# Minibinder design review: a GAF domain-containing protein

The target is a GAF domain-containing protein from Burkholderiales.

Target sequence: MTLEQKLDRLAQAAHALGRAKDAEARWSEISRVAESVLGYSLLTGLVYLKEQRLMRRIFSSDETVSPLGGFKATGKGPWSTRVLEQGLPYVGSDEADIRSVFSESEMLIDRGLHSVLNLPVCCEGNVIGSLNLLDRRHAYDHLDERVMNLFAGICAPTFMLAHEAERGAAAELDASKLDSV

Starting binder: RIEELVEEFDGVTEEEVEELAAEAAAEIAGPDNPEADDFLVEVTDEQARLLLSEGFWDRVEEALEER

Here is the predicted structure of the unmutated complex.
Amino acid sequence: MTLEQKLDRLAQAAHALGRAKDAEARWSEISRVAESVLGYSLLTGLVYLKEQRLMRRIFSSDETVSPLGGFKATGKGPWSTRVLEQGLPYVGSDEADIRSVFSESEMLIDRGLHSVLNLPVCCEGNVIGSLNLLDRRHAYDHLDERVMNLFAGICAPTFMLAHEAERGAAAELDASKLDSV
Amino acid sequence: RIEELVEEFDGVTEEEVEELAAEAAAEIAGPDNPEADDFLVEVTDEQARLLLSEGFWDRVEEALEER
């Protein structure tokens, strides 16, 4: 697929995303264009709650590998600095890189997931979530930054909506603790 | 909530509150050494509940009081 074909697919997806009526329809379009222009064996979307250093999985293309509602805690090391603070994509090329990023790395490796693209999604200069694409070894070594950046950009409204929903749910959970002893 | 703690405690910066919040989060769930170990760590629902609760911010506030 040429660069022009990929950009055309992304333009079509941006239009379809604006017309999608719910989160299921939006993630269907995101999944389709991601497979077409980037490729993946597993796609997940996580919302980032910066103050708690917590990410929550809000989409998974394979719930047998990565179920919805899964939470991940983050640190302040090189990966978090790059992806969550600087808003820069991370590419892990092989199993060693998968082990450096995911606590569940051996499960992913056993499923043939030997490389990763962690693509932050930003709003107002802040990371509000990430798109995570996993595939066979070296699948993301030669990405075109224009394709990657445009894909993240067209996903931002979906993440803004999901991020606001997660903030509302977090506040409601905190309020419900009154009966704990 | 970081803004509230910066206003509540004299001479505390956002960066200092963020650092204490990161330490508190790591005690509940996260890499053993968050500055050097940068795993995305799966957490239990109970750990997530604690991180999202007032108990988390109580830990951050206690750390600020000890400064």
């Amino acid at each position: 697929m040429t660069l022009e074909q990929k950009l055309d697919r992304l333009a079509q997806a941006a239009h379809a995303l604006g017309r999608a009526k719910d989160a299921e329809a939006r993630w269907s379009e995101i999944s389709r264009v991601a497979e077409s222009v980037l490729g993946y064996s597993l796609l997940t979307g996580l919302v980032y709650l910066k103050e708690q250093r917590l990410m929550r999985r809000i989409f998974s293309s394979d719930e047998t590998v990565s179920p919805l509602g899964g939470f991940k805690a983050t640190g302040k090391g090189p990966w978090s600095t790059r992806v969550l603070e600087q808003g820069l994509p991370y590419v892990g090329s092989d199993e060693a890189d998968i082990r450096s990023v995911f606590s569940e790395s051996e499960m992913l490796i056993d499923r043939g997931l030997h490389s990763v693209l962690n693509l932050p999604v930003c709003c107002e200069g802040n990371v509000i979530g990430s798109l995570n694409l996993l595939d066979r070894r070296h699948a993301y070594d030669h990405l075109d930054e224009r394709v990657m950046n445009l894909f993240a950009g067209i996903c931002a409204p979906t993440f803004m909506l999901a991020h606001e929903a997660e903030r509302g749910a977090a506040a409601e959970l905190d309020a419900s603790k009154l009966d704990s002893v | 909530r970081i803004e509230e703690l910066v206003e509540e405690f004299d001479g505390v910066t956002e960066e200092e509150v963020e650092e204490l919040a990161a330490e508190a989060a790591a005690e509940i769930a996260g890499p053993d050494n968050p500055e050097a170990d940068d795993f995305l760590v799966e957490v239990t629902d109970e750990q997530a509940r604690l991180l999202l609760s007032e108990g988390f911010w109580d830990r951050v506030e206690e750390a600020l009081e000890e400064r």

Every structure and outcome here comes from prediction, and none from measurement.

## Trial 1: I2M, L52V and E54Y

Changing the binder at I2M in helix 1, L52V in helix 3 and E54Y in helix 4 puts it behind the starting design, the initial reference, in the prediction. Neither version can be placed reliably on the target, so contacts cannot explain the loss or assign it to one change. All three are dropped.

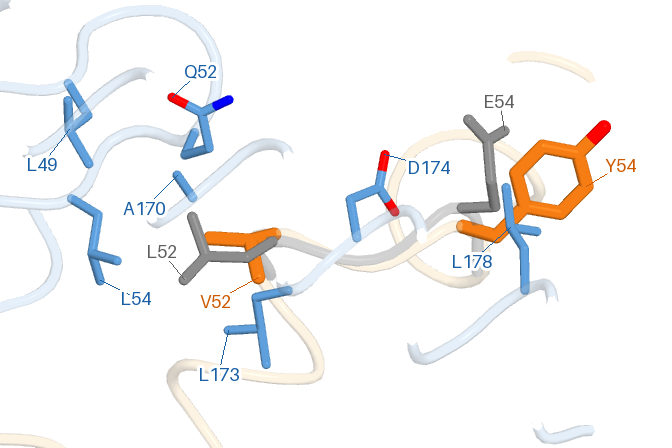
Binder changes L52V and E54Y are shown near target Q52, L54, A170 and D174, with old side chains gray, new ones orange and target residues blue. The close-ups each come from a single predicted structure, whose polar contacts are dashed; the text goes by what most predictions agree on, which may be fewer bonds.

## Trial 2: V41A

V41A, in the binder's loop between helices 2 and 3, comes out about level in the prediction. The reference has no dependable placement, while A41 forms a backbone-to-backbone hydrogen bond with target A73. Such a bond uses no side-chain atoms, and its appearance brings no clear advantage. V41 stays.

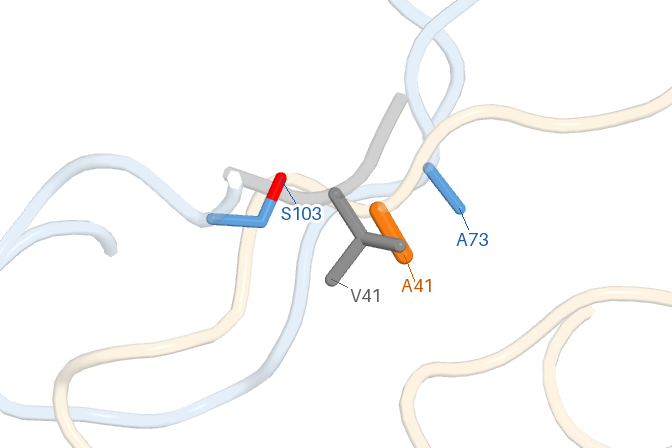
Binder change V41A is shown with target A73 and S103.

## Trial 3: F56D

F56D, in the binder's helix 4, is predicted to destabilize the complex. The binder's position is uncertain both before and after. Trading an aromatic ring for a short, charged side chain may weaken the binder's own fold, though no contact establishes this. F56 is kept.

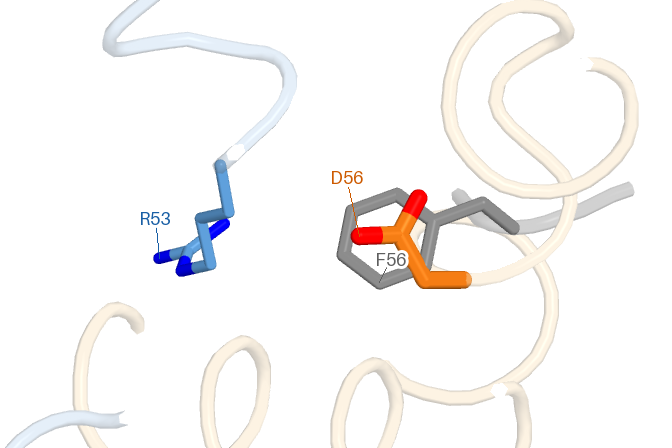
Binder change F56D is shown with target R53, the old binder superimposed on the new pose.

## Trial 4: D45E

Lengthening an acidic side chain in the binder's helix 3 with D45E leaves the prediction essentially unchanged. D45 has no reliable contacts to compare, and E45 makes no lasting contact with the target. The charge is conserved and the extra reach appears to find no partner, so the reference stands.

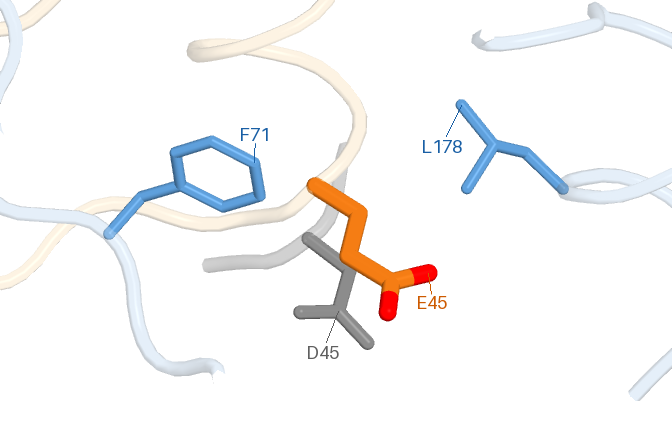
Binder change D45E is shown with target F71 and L178.

## Trial 5: L51S

With L51S in helix 3, the binder comes out behind in the prediction. Neither version settles convincingly on the target, leaving the cause open. Serine offers less nonpolar surface than leucine and favors a helix less, and either could matter. The starting design remains the reference.

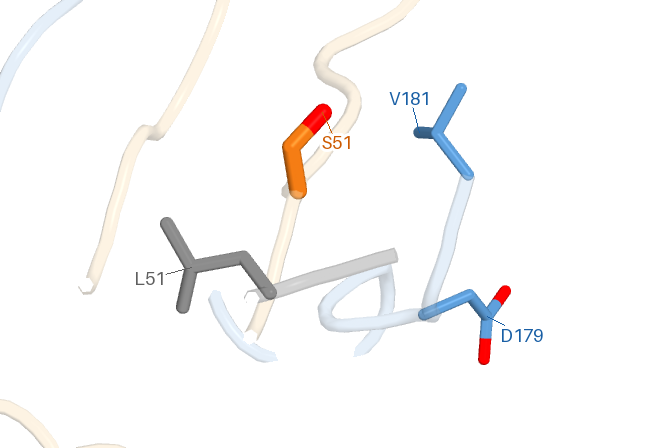
Binder change L51S is shown with target D179 and V181, the old binder superimposed on the new pose.

## Trial 6: A21V, P31F and L51M

Together, A21V in helix 2, P31F in the loop and L51M in helix 3 are predicted to stabilize the complex. Where the reference has no clear placement, all three new binder residues meet the target. V21 rests against target R53, F31 covers target A73, T74 and G75, and M51 lies against target L54.

Each contact is chemically plausible: valine can lean on arginine's hydrocarbon stem, a flat ring can lie over small loop residues, and flexible methionine can mold to leucine. No change is tested alone, so the credit belongs to the set, which enters the new reference.

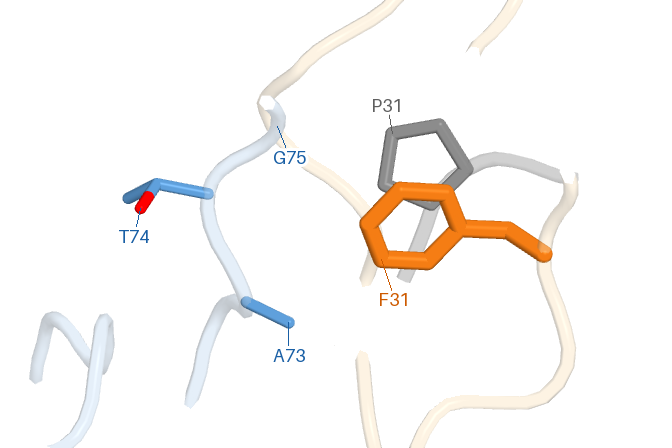
Binder change P31F is shown with target A73, T74 and G75.

## Trial 7: L40E, V43W and R49Y

The binder carrying L40E and V43W in the loop and R49Y in helix 3 falls far behind in the prediction. In the reference, binder L40 nestles against target K72, W79 and F102 and hydrogen-bonds through its backbone to target S103. Binder V43 touches target F71 and pairs with its backbone. Binder R49 contacts target L173, close to the like charge of target K177.

The variant loses any reliable placement. A carboxylate beside aromatic rings or an oversized tryptophan at the backbone pairing could be responsible, but the effects cannot be separated. None of the changes is kept.

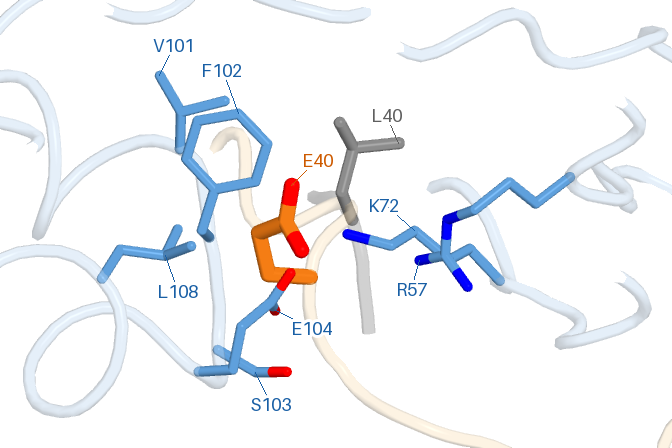
Binder change L40E is shown with target K72, V101, F102 and S103, the variant superimposed on the earlier design's pose.

## Trial 8: L40P

L40P, alone in the binder's loop, comes out ahead in the prediction. P40 keeps leucine's contacts with target K72 and W79, gives up those with F102 and S103, and adds target M55 and T74. Nearby, binder D38 gains a hydrogen bond to the backbone of target W79, while binder E42 loses its salt bridge to target K72.

Proline keeps the position nonpolar and restricts the backbone, which may hold the loop in a shape that fits this surface. P40 joins the reference.

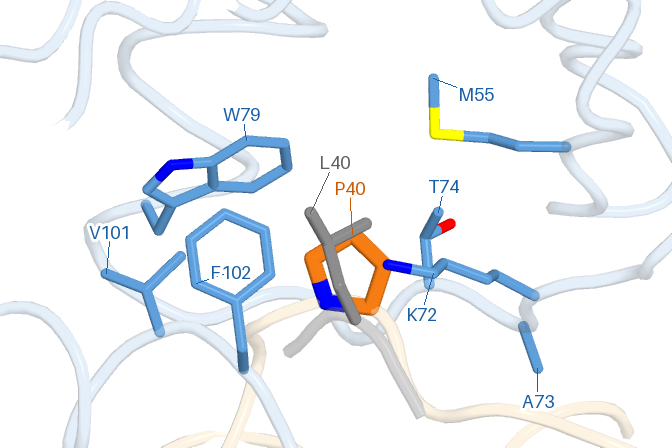
Binder change L40P is shown with target M55, K72, T74, W79 and F102.

## Trial 9: D37L

The loop change D37L is predicted to stabilize the complex by a large margin. Binder D37 has no persistent partner, whereas L37 lies across target A73, T74 and G75 and forms a backbone-to-backbone hydrogen bond with target G77. Binder F31 loses its contacts with that same A73 to G75 stretch.

Leucine thus takes over the patch. It probably suits these small, uncharged residues because it sheds water much more readily than aspartate, letting the backbones approach. L37 is carried forward.

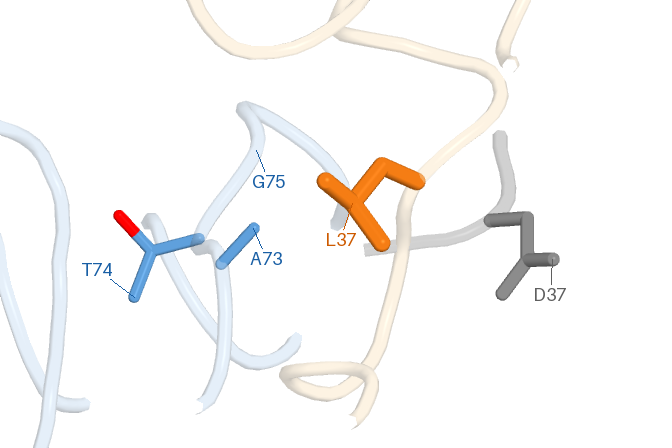
Binder change D37L is shown with target A73, T74 and G75.

## Trial 10: E19L, D38P and F39I

Combining E19L in helix 2 with D38P and F39I in the loop is predicted to destabilize the complex severely. In the reference, binder E19 only grazes target K76. Binder D38 contacts target G77 and W79, with hydrogen bonds to the W79 backbone and to S80, and binder F39 sits against target W79, V101 and F102.

The variant cannot be positioned with confidence. Proline at 38 removes a hydrogen-bonding side chain and may distort the loop, although the other changes could contribute. The reference is retained.

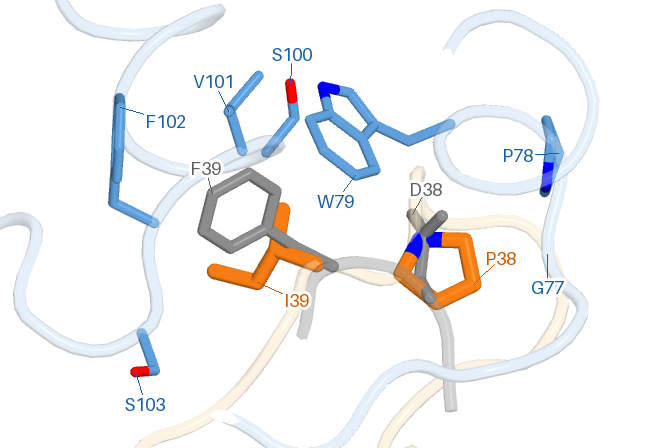
Binder changes D38P and F39I are shown with target G77, W79, V101 and F102.

## Trial 11: A25V, E42L and L50F

A25V in helix 2, E42L in the loop and L50F in helix 3 move the binder ahead in the prediction. V25 touches target R53, as alanine does, and L42 meets target G70 where E42 meets K72. Neither leucine nor phenylalanine at 50 holds a contact with the target. Elsewhere, binder R49 regains contact with target L173, and binder M51 loses contact with target A73.

Added nonpolar surface may help, but these modest shifts do not identify a cause. All three changes enter the reference.

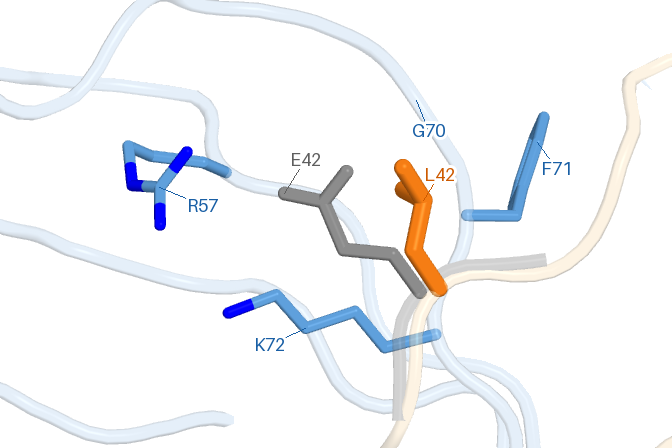
Binder change E42L is shown with target R57, G70, F71 and K72.

## Trial 12: F39P

F39P, in the binder's loop, makes little difference to the prediction. F39 reaches target W79, V101 and F102, while P39 keeps only V101. Binder L37 trades its backbone hydrogen bonds with target K76 and G77 for one with G75, against which it no longer packs. Binder D38 gains a contact with target K76 and a hydrogen bond to target S80.

This rearrangement may offset the lost ring, which appears dispensable here. With no clear gain, F39 stays.

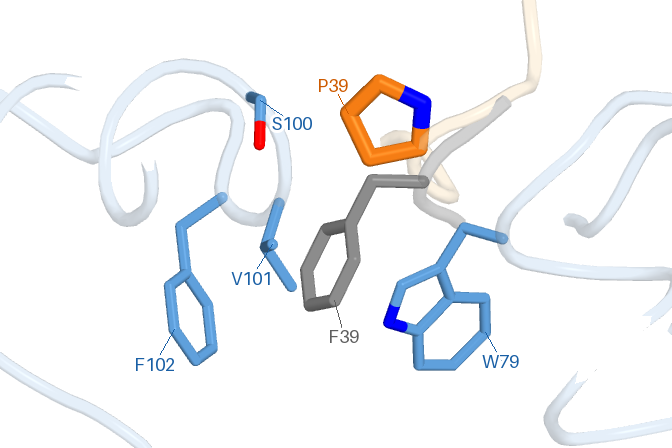
Binder change F39P is shown with target W79, S100, V101 and F102.

## Trial 13: E19N, E35D and L52D

With E19N in helix 2, E35D in the loop and L52D in helix 3, the binder comes out far behind in the prediction. At binder position 19, a salt bridge to target K76 becomes a hydrogen bond. Position 35 only brushes target K76 and G77 in either form.

Binder L52 fits among target Q52, L54, F71 and A170, whereas D52 makes just a hydrogen bond to Q52. Binder R49 also loses target L173, and binder E54 loses its backbone hydrogen bond to target D174. Placing a charge in this largely nonpolar site is the likeliest cause, though it is not tested alone. The changes are discarded.

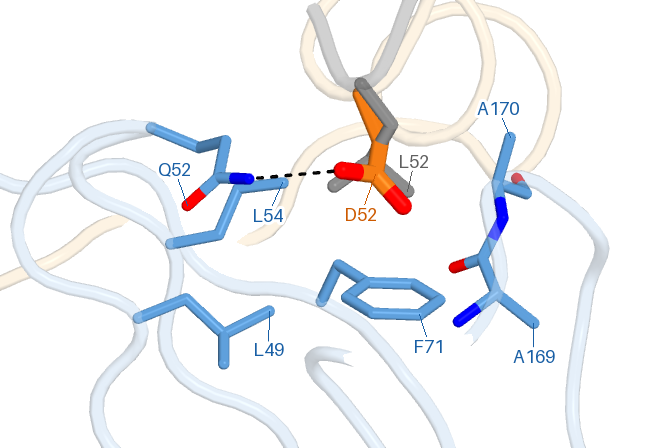
Binder change L52D is shown with target Q52, L54, F71 and A170.

## Trial 14: E54F

E54F, in the binder's helix 4, roughly ties with the reference in the prediction. E54 touches target D174 and hydrogen-bonds to it through the binder backbone, bringing two negative charges close. F54 still touches D174, without the repulsion or the hydrogen bond. The two effects may cancel, and E54 remains.

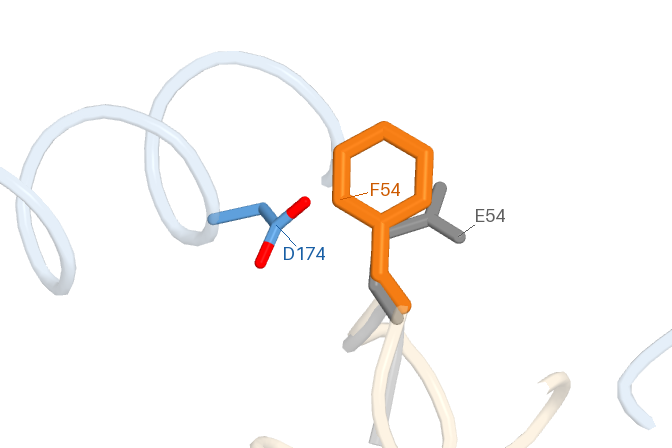
Binder change E54F is shown with target D174.

## Trial 15: R49E

Reversing a charge in the binder's helix 3 with R49E has no clear effect on predicted stability. R49 lies against target L173, which E49 scarcely reaches. That contact seems to contribute little, and the reference keeps R49.

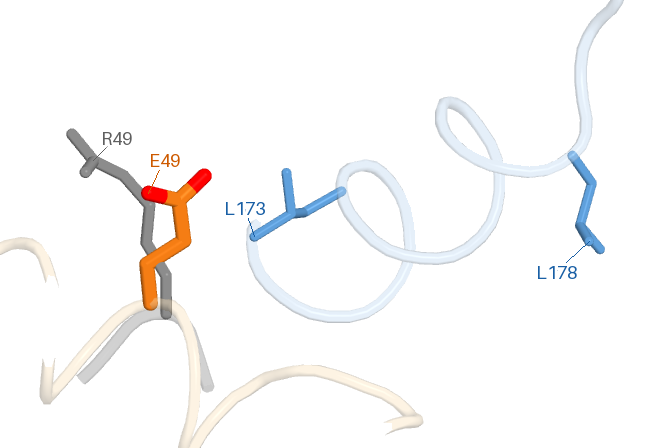
Binder change R49E is shown with target L173 and L178.

## Trial 16: V41I, M51N and E54D

V41I in the loop, M51N in helix 3 and E54D in helix 4 are together predicted to destabilize the complex greatly. In the reference, binder V41 pairs with the backbone of target A73, binder M51 rests on target L54, and binder E54 contacts target D174. The variant has no trustworthy placement.

Polar asparagine is a poor partner for leucine, and the loss with L51S also casts suspicion on position 51. The other changes cannot be cleared, however, and none is adopted.

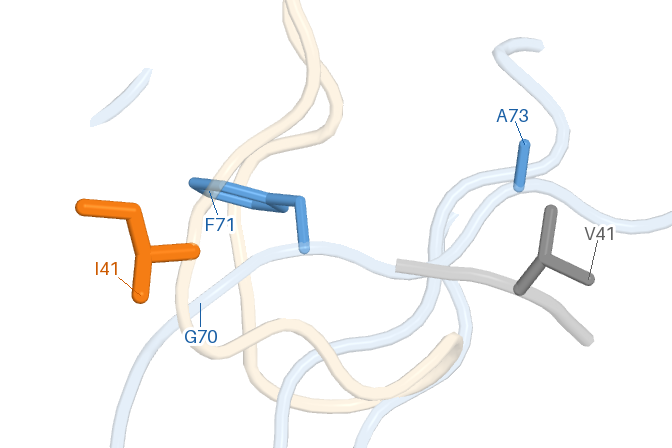
Binder change V41I is shown with target G70, F71 and A73, the variant superimposed on the earlier design's pose.

## The final design

The best design is the reference from trial 11, carrying A21V, A25V, P31F, D37L, L40P, E42L, L50F and L51M. It comes out far ahead of the start in the prediction, with a confidently modelled interface.

Final binder: RIEELVEEFDGVTEEEVEELVAEAVAEIAGFDNPEALDFPVLVTDEQARFMLSEGFWDRVEEALEER

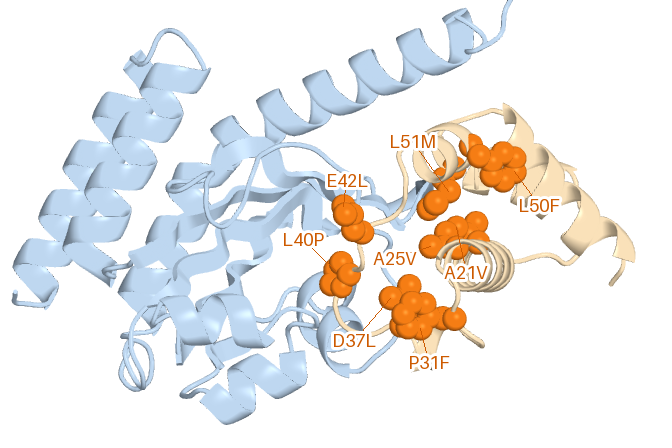
The whole final complex is shown with the target pale blue, the binder pale orange and side chains that differ from the start as orange spheres.

## What this target wants from a binder

The predictions favor a binder loop that follows target G70 to S80, combining nonpolar packing with backbone hydrogen bonds. The clearest evidence, from single changes, supports leucine at binder position 37 over target A73 to G75, and proline at 40 against target M55, K72, T74 and W79. Binder D38 supplies hydrogen bonds to target W79 and S80, while binder V41 and V43 pair with the backbones of target A73 and F71.

On the helices, the predictions favor nonpolar side chains: methionine at binder position 51 against target L54, leucine at 52 among target L54, F71 and A170, and valines at 21 and 25 beside target R53. Binder E19 adds a salt bridge to target K76. These preferences rest mostly on grouped changes and are less certain. There is more latitude at binder positions 39, 49 and 54, where F39P, R49E and E54F are each about neutral.

The predictions argue against small polar residues at binder position 51 and aspartate at 56. Acidic residues at 40 or 52, proline at 38 and tryptophan at 43 also look best avoided, although each appears only alongside other changes in a design predicted to bind far more weakly.